The target is a DUF4224 domain-containing protein from Rhodobacterales.

Its sequence: MAQGICRMTPVEVPVLELLMREREKALSPREWKFRLAGYGYEIRDVAGRQMVTKLPENTDLGFLPAQGC

The starting antibody Fv, numbered sequentially along each chain: VH: EVKLDETGGGLVQPGRPMKLSCVASGFIDEYMYMNWVRQSPEKGLEWVAQIDSEEFNYETYYSDSVKGRFTISRDDSKSSVYLQMNNLRVEDMGIYYCTGKRGFYIYWGQGTSVTVSS VL: DVVMTQTPLSLPVSLGDQASISCRSSQSLDPELANFFFRWYLQKPGQSPKVLIYKASNRASGVPDRFSGSGSGTDFTLKISRVEAEDLGVYFCSQENPDSFTFGGGTKLEIK

Modelled complex:
Amino acid sequence: MAQGICRMTPVEVPVLELLMREREKALSPREWKFRLAGYGYEIRDVAGRQMVTKLPENTDLGFLPAQGC
Amino acid sequence: EVKLDETGGGLVQPGRPMKLSCVASGFIDEYMYMNWVRQSPEKGLEWVAQIDSEEFNYETYYSDSVKGRFTISRDDSKSSVYLQMNNLRVEDMGIYYCTGKRGFYIYWGQGTSVTVSS
Amino acid sequence: DVVMTQTPLSLPVSLGDQASISCRSSQSLDPELANFFFRWYLQKPGQSPKVLIYKASNRASGVPDRFSGSGSGTDFTLKISRVEAEDLGVYFCSQENPDSFTFGGGTKLEIK
Repeated sequence: MAQGICRMTPVEVPVLELLMREREKALSPREWKFRLAGYGYEIRDVAGRQMVTKLPENTDLGFLPAQGC
Repeated sequence: EVKLDETGGGLVQPGRPMKLSCVASGFIDEYMYMNWVRQSPEKGLEWVAQIDSEEFNYETYYSDSVKGRFTISRDDSKSSVYLQMNNLRVEDMGIYYCTGKRGFYIYWGQGTSVTVSS
Repeated sequence: DVVMTQTPLSLPVSLGDQASISCRSSQSLDPELANFFFRWYLQKPGQSPKVLIYKASNRASGVPDRFSGSGSGTDFTLKISRVEAEDLGVYFCSQENPDSFTFGGGTKLEIK
């Protein structure tokens, strides 16, 4: 375990892997969100945490893990 | 379903200003990227301007043909997007469409006509 | 700047014919980005453009299966297997990037 507390994510593993893979390719947060929109996902800031939403249904899938995990 | 309604077009003399408005209804929220696109017989469809969502601090982008003359803005509390057009030229004439994008989906308004004539 | 070159500019057909329209991008952008926001539209007189195909190959809701999109990267094709009267009008392609939105010049599909 990392040096802090990690929260488990309800985001399914295949989706989480996609989001993180595309984050690694992106040169900026704007490009990352642009890429995710292409796969039908959106990342929103909700009270300092990042919520993953499936589009166009606007179905919240869950928060991303906190940094440091 | 998102519906977009443009207003504010009409006849204007070269060098004068005009302001276009776009009101969104349906599933509009502060997460949509909003654009203006215009259409003329000479140049076809041309992108004009984009304004980002609140998450990206409402950053704006312009085509080279309008930079310094046009300003895009939005007011999410009114579900509205605006295009302030200054120093209009004859080549700015056309039908102006408001578009909204969320994910890979895009929504178009019905357009408002701008005629620039002396 | 990205330029979208669309051919042909005019496509006369008889009803029931196959039709094929090409669109080529002047730049070879990231292939995934190039396809995500590549779209085909049909515009009928007095109307705004209506999306036919998104993501290069996905038909929009209510679009008949006689329409198909293909291609990737810089070369894209729209095919209509059997042209019907409601298919007549002007077809546009477009491609979106993070900071730009570019359209083809249009193809008028019309009766011979």

Every structure and binding effect here is a model's prediction, and none is an experimental finding.

We begin with heavy-chain G103F in CDR-H3. The starting design has no reliable pose, so we cannot say what the glycine touches. The variant is predicted to bind less tightly than this parent. It has no reliable pose either, leaving no contacts to explain the result, and we keep the glycine.

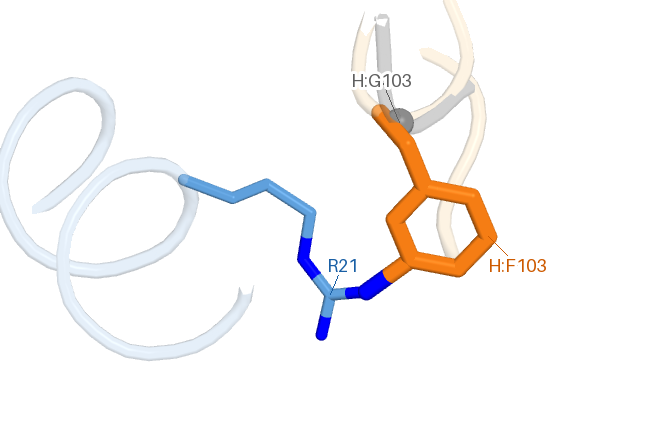
Heavy-chain G103F and target R21, with the old binder overlaid on the new pose; old side chains are gray, new ones orange and target residues blue. Throughout, dashed lines are the polar contacts of just the one model drawn; the text counts only contacts that most of the models share.

Next we pair heavy-chain F104Y in CDR-H3 with light-chain E96Q in CDR-L3, again with no known contacts. Carrying both, the binder forms a stronger predicted interaction and becomes the parent. Now a pose emerges: Y104 lies against target G38 and G40, and Q96 against target F34. Glycines leave backbone exposed, which may suit a flat ring, but we cannot credit either mutation alone.

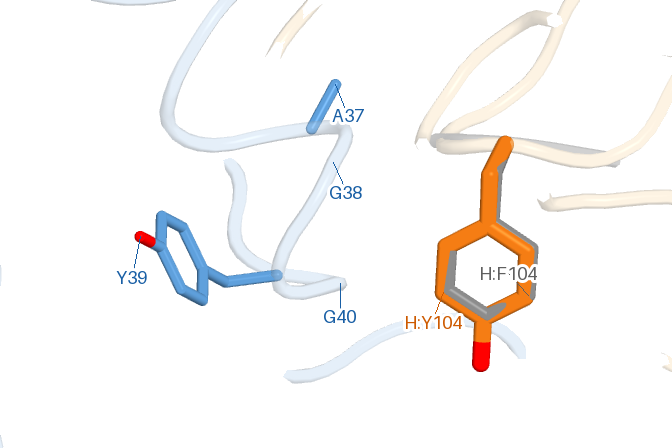
Heavy-chain F104Y with target A37, G38, Y39 and G40.

Now take heavy-chain G103K. In the parent, this glycine just grazes target A37, E42 and L55. The variant seems, in the model, to bind far less strongly. No dependable pose remains. Both replacements at 103 have fared worse, so perhaps the loop needs glycine's small size or flexibility.

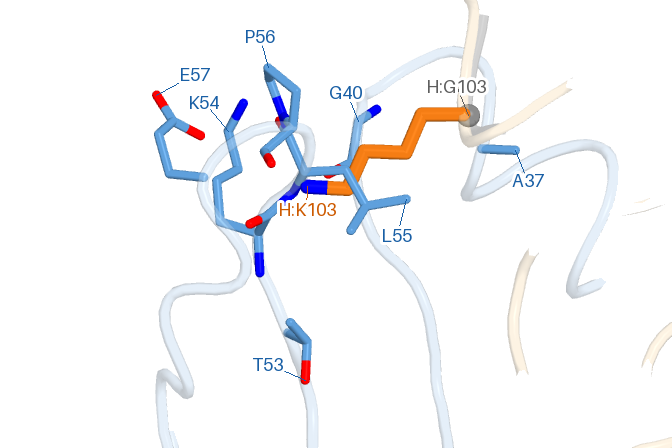
Heavy-chain G103K overlaid on the parent's pose, with target A37, G40 and T53 through E57.

In CDR-L1, light-chain F36W enlarges a ring that rests on target G38 and Y39. For predicted binding, the mutation is very harmful. The model can no longer place the binder, possibly because the indole is too bulky for this spot.

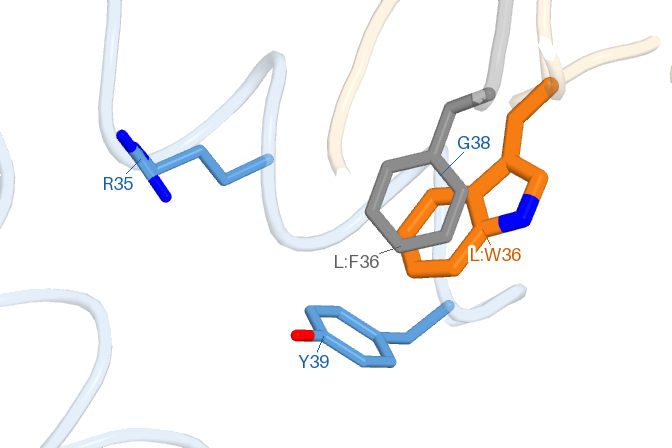
Light-chain F36W with target R35, G38 and Y39.

The next variant combines heavy-chain Y31I, D52T and R102N with light-chain E32K. Y31 packs against target E42, R44 and L55 and hydrogen-bonds to R44 and T53. D52 forms a salt bridge with target R30, while R102 leans on target L55 and hydrogen-bonds to N58. Light-chain E32 pairs with target K25 and hydrogen-bonds to Y39, though it sits near E22. With these mutations, the computed grip is far worse, and the pose is undefined. Removing one salt bridge and reversing the charge in another is plausibly costly, but we cannot divide up the blame.

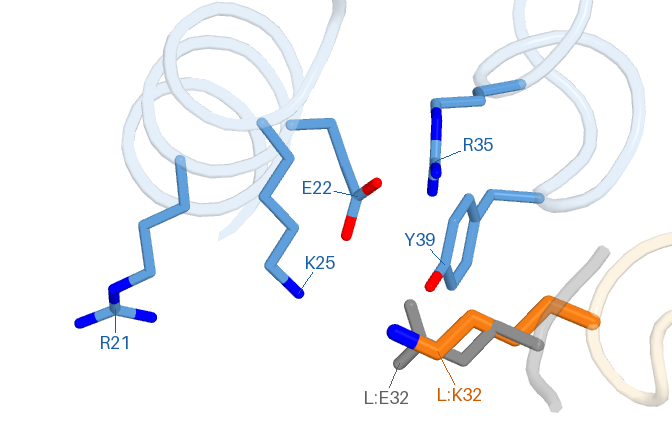
Light-chain E32K with target R21, E22, K25, R35 and Y39.

Light-chain F37Y adds a hydroxyl to a CDR-L1 ring that sits against target F34, A37 and G38. This variant is predicted to bind more tightly, and it becomes the parent. Y37 still packs against target F34 and now hydrogen-bonds to the backbone of F34 and G38, while heavy-chain Y31 gains contact with target T53. The likely advantage is a hydroxyl that finds partners on the target helix while the ring keeps its place.

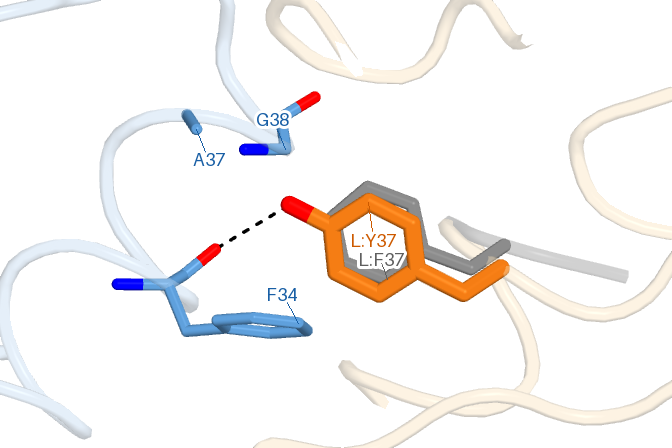
Light-chain F37Y with target F34, A37 and G38.

Heavy-chain Y104G removes the side chain lying on target G38. Carrying it, the binder forms a far weaker modelled interaction and has no settled pose. Presumably glycine facing glycine leaves little to pack, and the loop may also become too mobile.

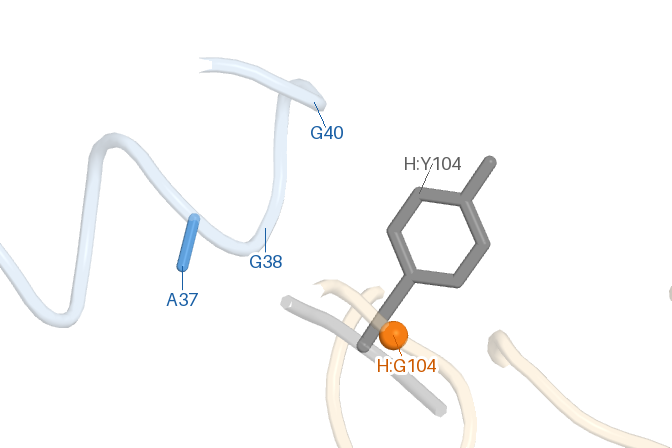
Heavy-chain Y104G with target A37, G38 and G40.

Consider heavy-chain E30V together with light-chain D30N. The glutamate only brushes target R44, whereas the aspartate forms a salt bridge with target R35. The variant seems to bind about as strongly in the prediction, so the parent stays. V30 makes no lasting contact, N30 hardly reaches target R35, and heavy-chain Y61 loses its hydrogen bond to target R30. Those bonds may be worth little, or the mutations may offset each other.

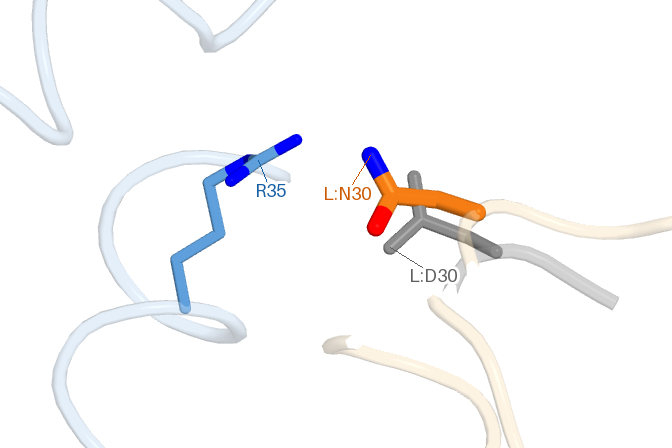
Light-chain D30N with target R35.

Now we combine heavy-chain F56L and Y104T with light-chain F36Y and Y37W. F56, in CDR-H2, covers target P29, R30 and K33, and Y104 lies on target G38. F36 contacts target G38 and Y39, and Y37 makes its backbone hydrogen bonds. For predicted binding, the set is harmful. T104 and Y36 keep the old contacts, but L56 gives up target P29, and W37 packs against target F34, A37 and G38 without the hydrogen bonds. Light-chain E32 also loses a salt bridge to target R35, while heavy-chain E55 gains contact with target R44. Losing the hydroxyl at 37 is a plausible cause, though it is not isolated here.

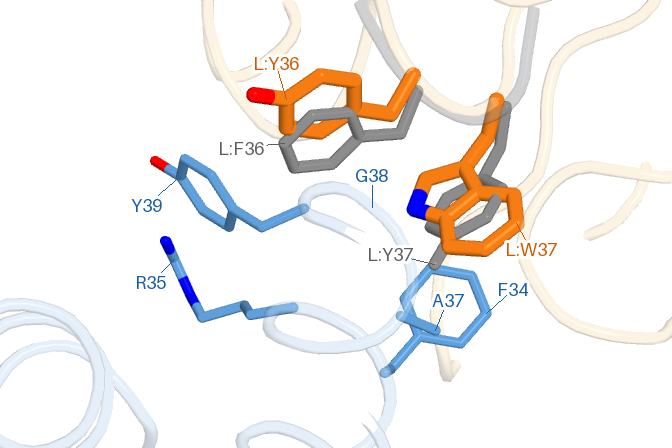
Light-chain Y37W and F36Y with target F34, R35, A37, G38 and Y39.

Heavy-chain Y105F takes the hydroxyl off a CDR-H3 residue that only skims target P56. With it, the modelled grip is about the same, and we keep the parent. F105 touches the proline just as lightly, suggesting that this hydroxyl contributes little.

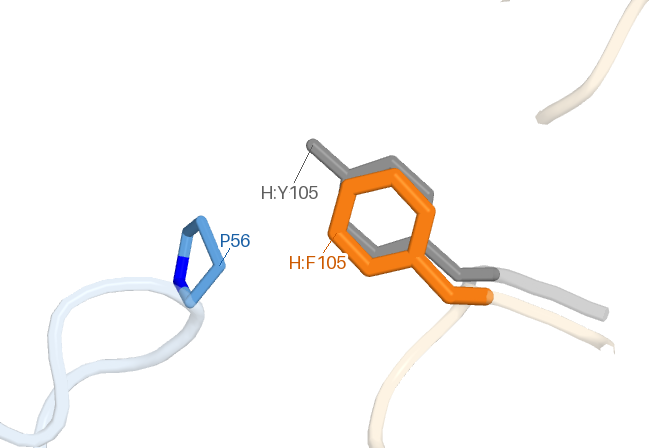
Heavy-chain Y105F with target P56.

Next come heavy-chain Y31L, D52S and F56L with light-chain P98V. Y31 spans target E42, R44, T53 and L55, D52 pairs with target R30, and F56 covers target P29, R30 and K33. P98, in CDR-L3, packs against target E31 and F34, and its backbone hydrogen-bonds to R30. This variant is predicted to bind far less tightly, and it cannot be placed with confidence. Most of these mutations surround target R30, so disturbing that cluster may be the problem, although losing Y31 could also matter.

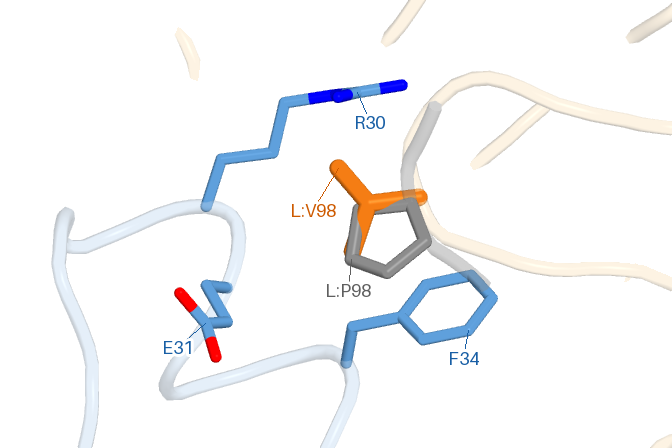
Light-chain P98V with target R30, E31 and F34.

Heavy-chain Y31I and Y104N replace the tyrosine that hydrogen-bonds to target R44 and T53 and the one over target G38. Carrying them, the binder forms a far weaker computed interaction, with no trustworthy pose. Both rings probably supply useful surface, but Y31 has only been changed in company, so its share is uncertain.

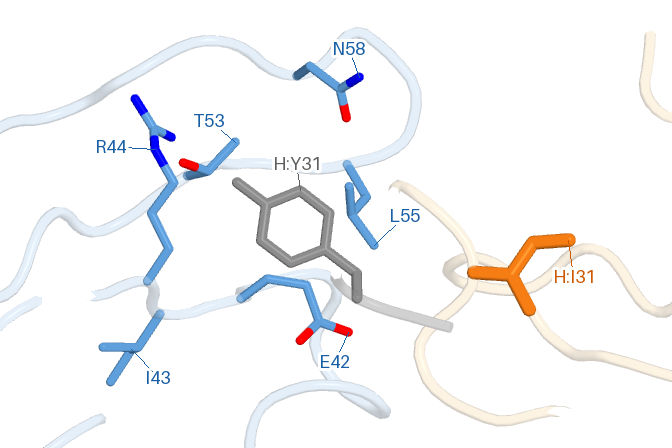
Heavy-chain Y31I overlaid on the parent's pose, with target E42, I43, R44, T53, L55 and N58.

Light-chain F36N puts a small amide in place of the ring on target G38 and Y39. It seems from the model that this variant binds more strongly, and it becomes the parent. N36 touches only target G38. Elsewhere, heavy-chain Y104 reaches target G40, and light-chain D30 gains a salt bridge with target K25 while approaching the like-charged E22. Heavy-chain Y31 loses its hydrogen bonds and its contact with target T53. A smaller, polar residue may let the neighboring loops settle more favorably.

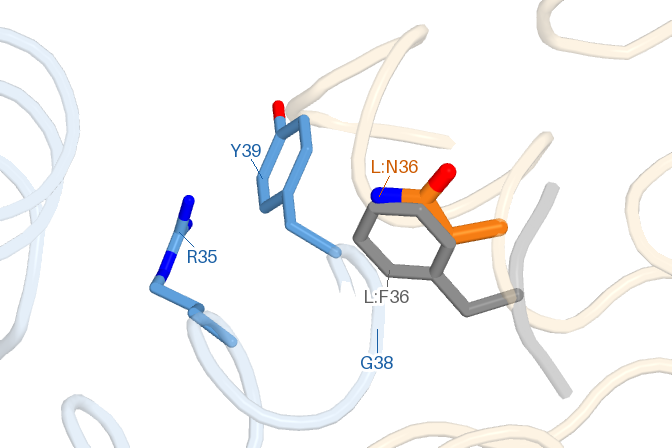
Light-chain F36N with target R35, G38 and Y39.

We then combine heavy-chain D29F, Y33I and Y105F with light-chain N97T. D29 has no persistent contact, Y33 grazes target R30, Y105 now packs against target P56, and N97 grazes target F34. For predicted binding, the combination is beneficial, and we carry it all forward. F29 and I33 make no lasting contact, and F105 and T97 touch what their predecessors did. The gains lie elsewhere: heavy-chain E55 meets target R44 and hydrogen-bonds to the backbone of D45, and heavy-chain R102 forms a salt bridge with target E42. Meanwhile, packing is lost between heavy-chain E55 and target K33, light-chain Q96 and target F34, and light-chain P98 and target E31. The effect may be indirect, through loop shape, and no single mutation can claim it.

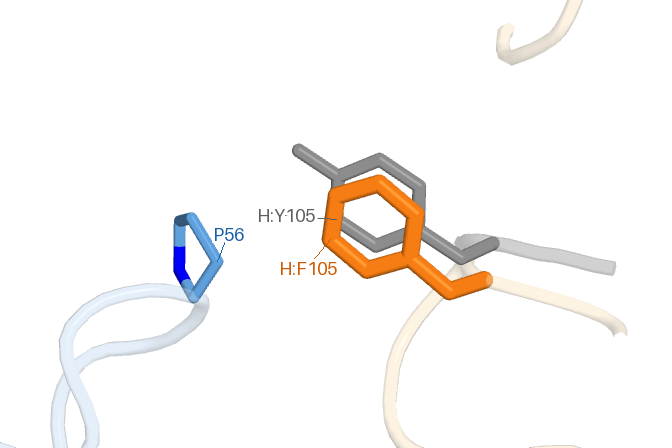
Heavy-chain Y105F with target P56.

Light-chain N36F restores the original ring where the asparagine touches target G38. With it, the binder is predicted to grip worse. F36 regains target Y39, but heavy-chain Y104 loses its own contact with that residue, and heavy-chain E55 loses target R44 and D45. The ring may be competing with Y104 for room.

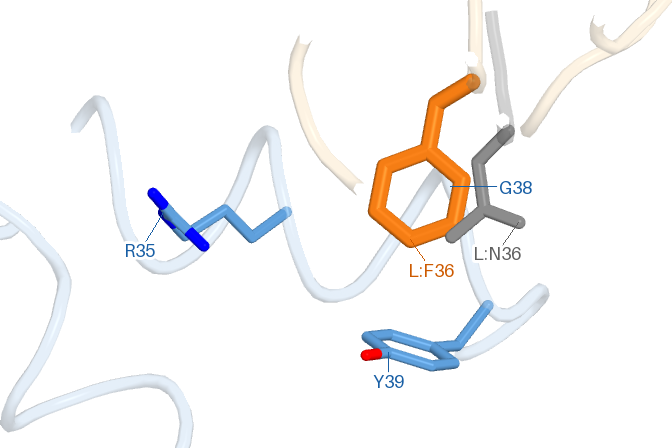
Light-chain N36F with target R35, G38 and Y39.

Light-chain N36L swaps that same asparagine on target G38 for a nonpolar residue of similar size. The variant is predicted to bind less tightly than the parent. L36 touches target R35, G38 and Y39, yet heavy-chain Y104 again loses Y39, and light-chain D30 moves away from target K25 and E22. So polarity or shape probably matters here as well as size, and more contact at one position need not help the whole interface.

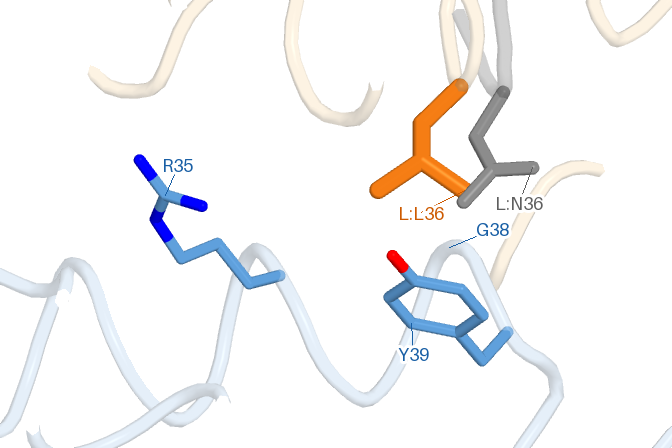
Light-chain N36L with target R35, G38 and Y39.

The best design therefore carries heavy-chain D29F, Y33I, F104Y and Y105F with light-chain F36N, F37Y, E96Q and N97T. It has a confident modelled interface and is predicted to bind far better than the start.

Its sequence: VH: EVKLDETGGGLVQPGRPMKLSCVASGFIFEYMIMNWVRQSPEKGLEWVAQIDSEEFNYETYYSDSVKGRFTISRDDSKSSVYLQMNNLRVEDMGIYYCTGKRGYFIYWGQGTSVTVSS VL: DVVMTQTPLSLPVSLGDQASISCRSSQSLDPELANNYFRWYLQKPGQSPKVLIYKASNRASGVPDRFSGSGSGTDFTLKISRVEAEDLGVYFCSQQTPDSFTFGGGTKLEIK

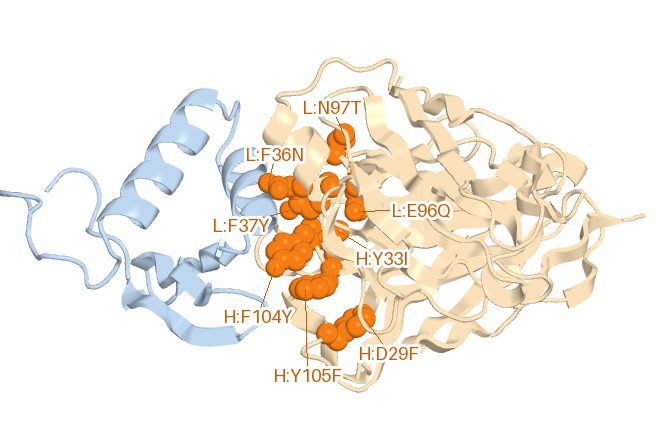
The final complex, with the target pale blue, the binder pale orange and side chains that differ from the start as orange spheres.

So what does this target want? The predictions favor covering its helix from R30 to Y39. The clearest evidence is for tyrosine at light-chain 37, bonding to the target backbone at F34 and G38, a small polar asparagine at light-chain 36, and tyrosine at heavy-chain 104, over target G38 to G40, with glycine beside it at 103.

With less certainty, they favor keeping heavy-chain D52, F56 and Y61 and light-chain P98 around target R30, and heavy-chain Y31 against target R44. Complementary charges complete the modelled interface: heavy-chain E55 with target K33, heavy-chain R102 with target E42, and light-chain D30, which appears replaceable, with target K25 and R35.

They disfavor large side chains at heavy-chain 103, aromatic residues or leucine at light-chain 36, stripping away the ring at heavy-chain 104, and changing several established contacts at once.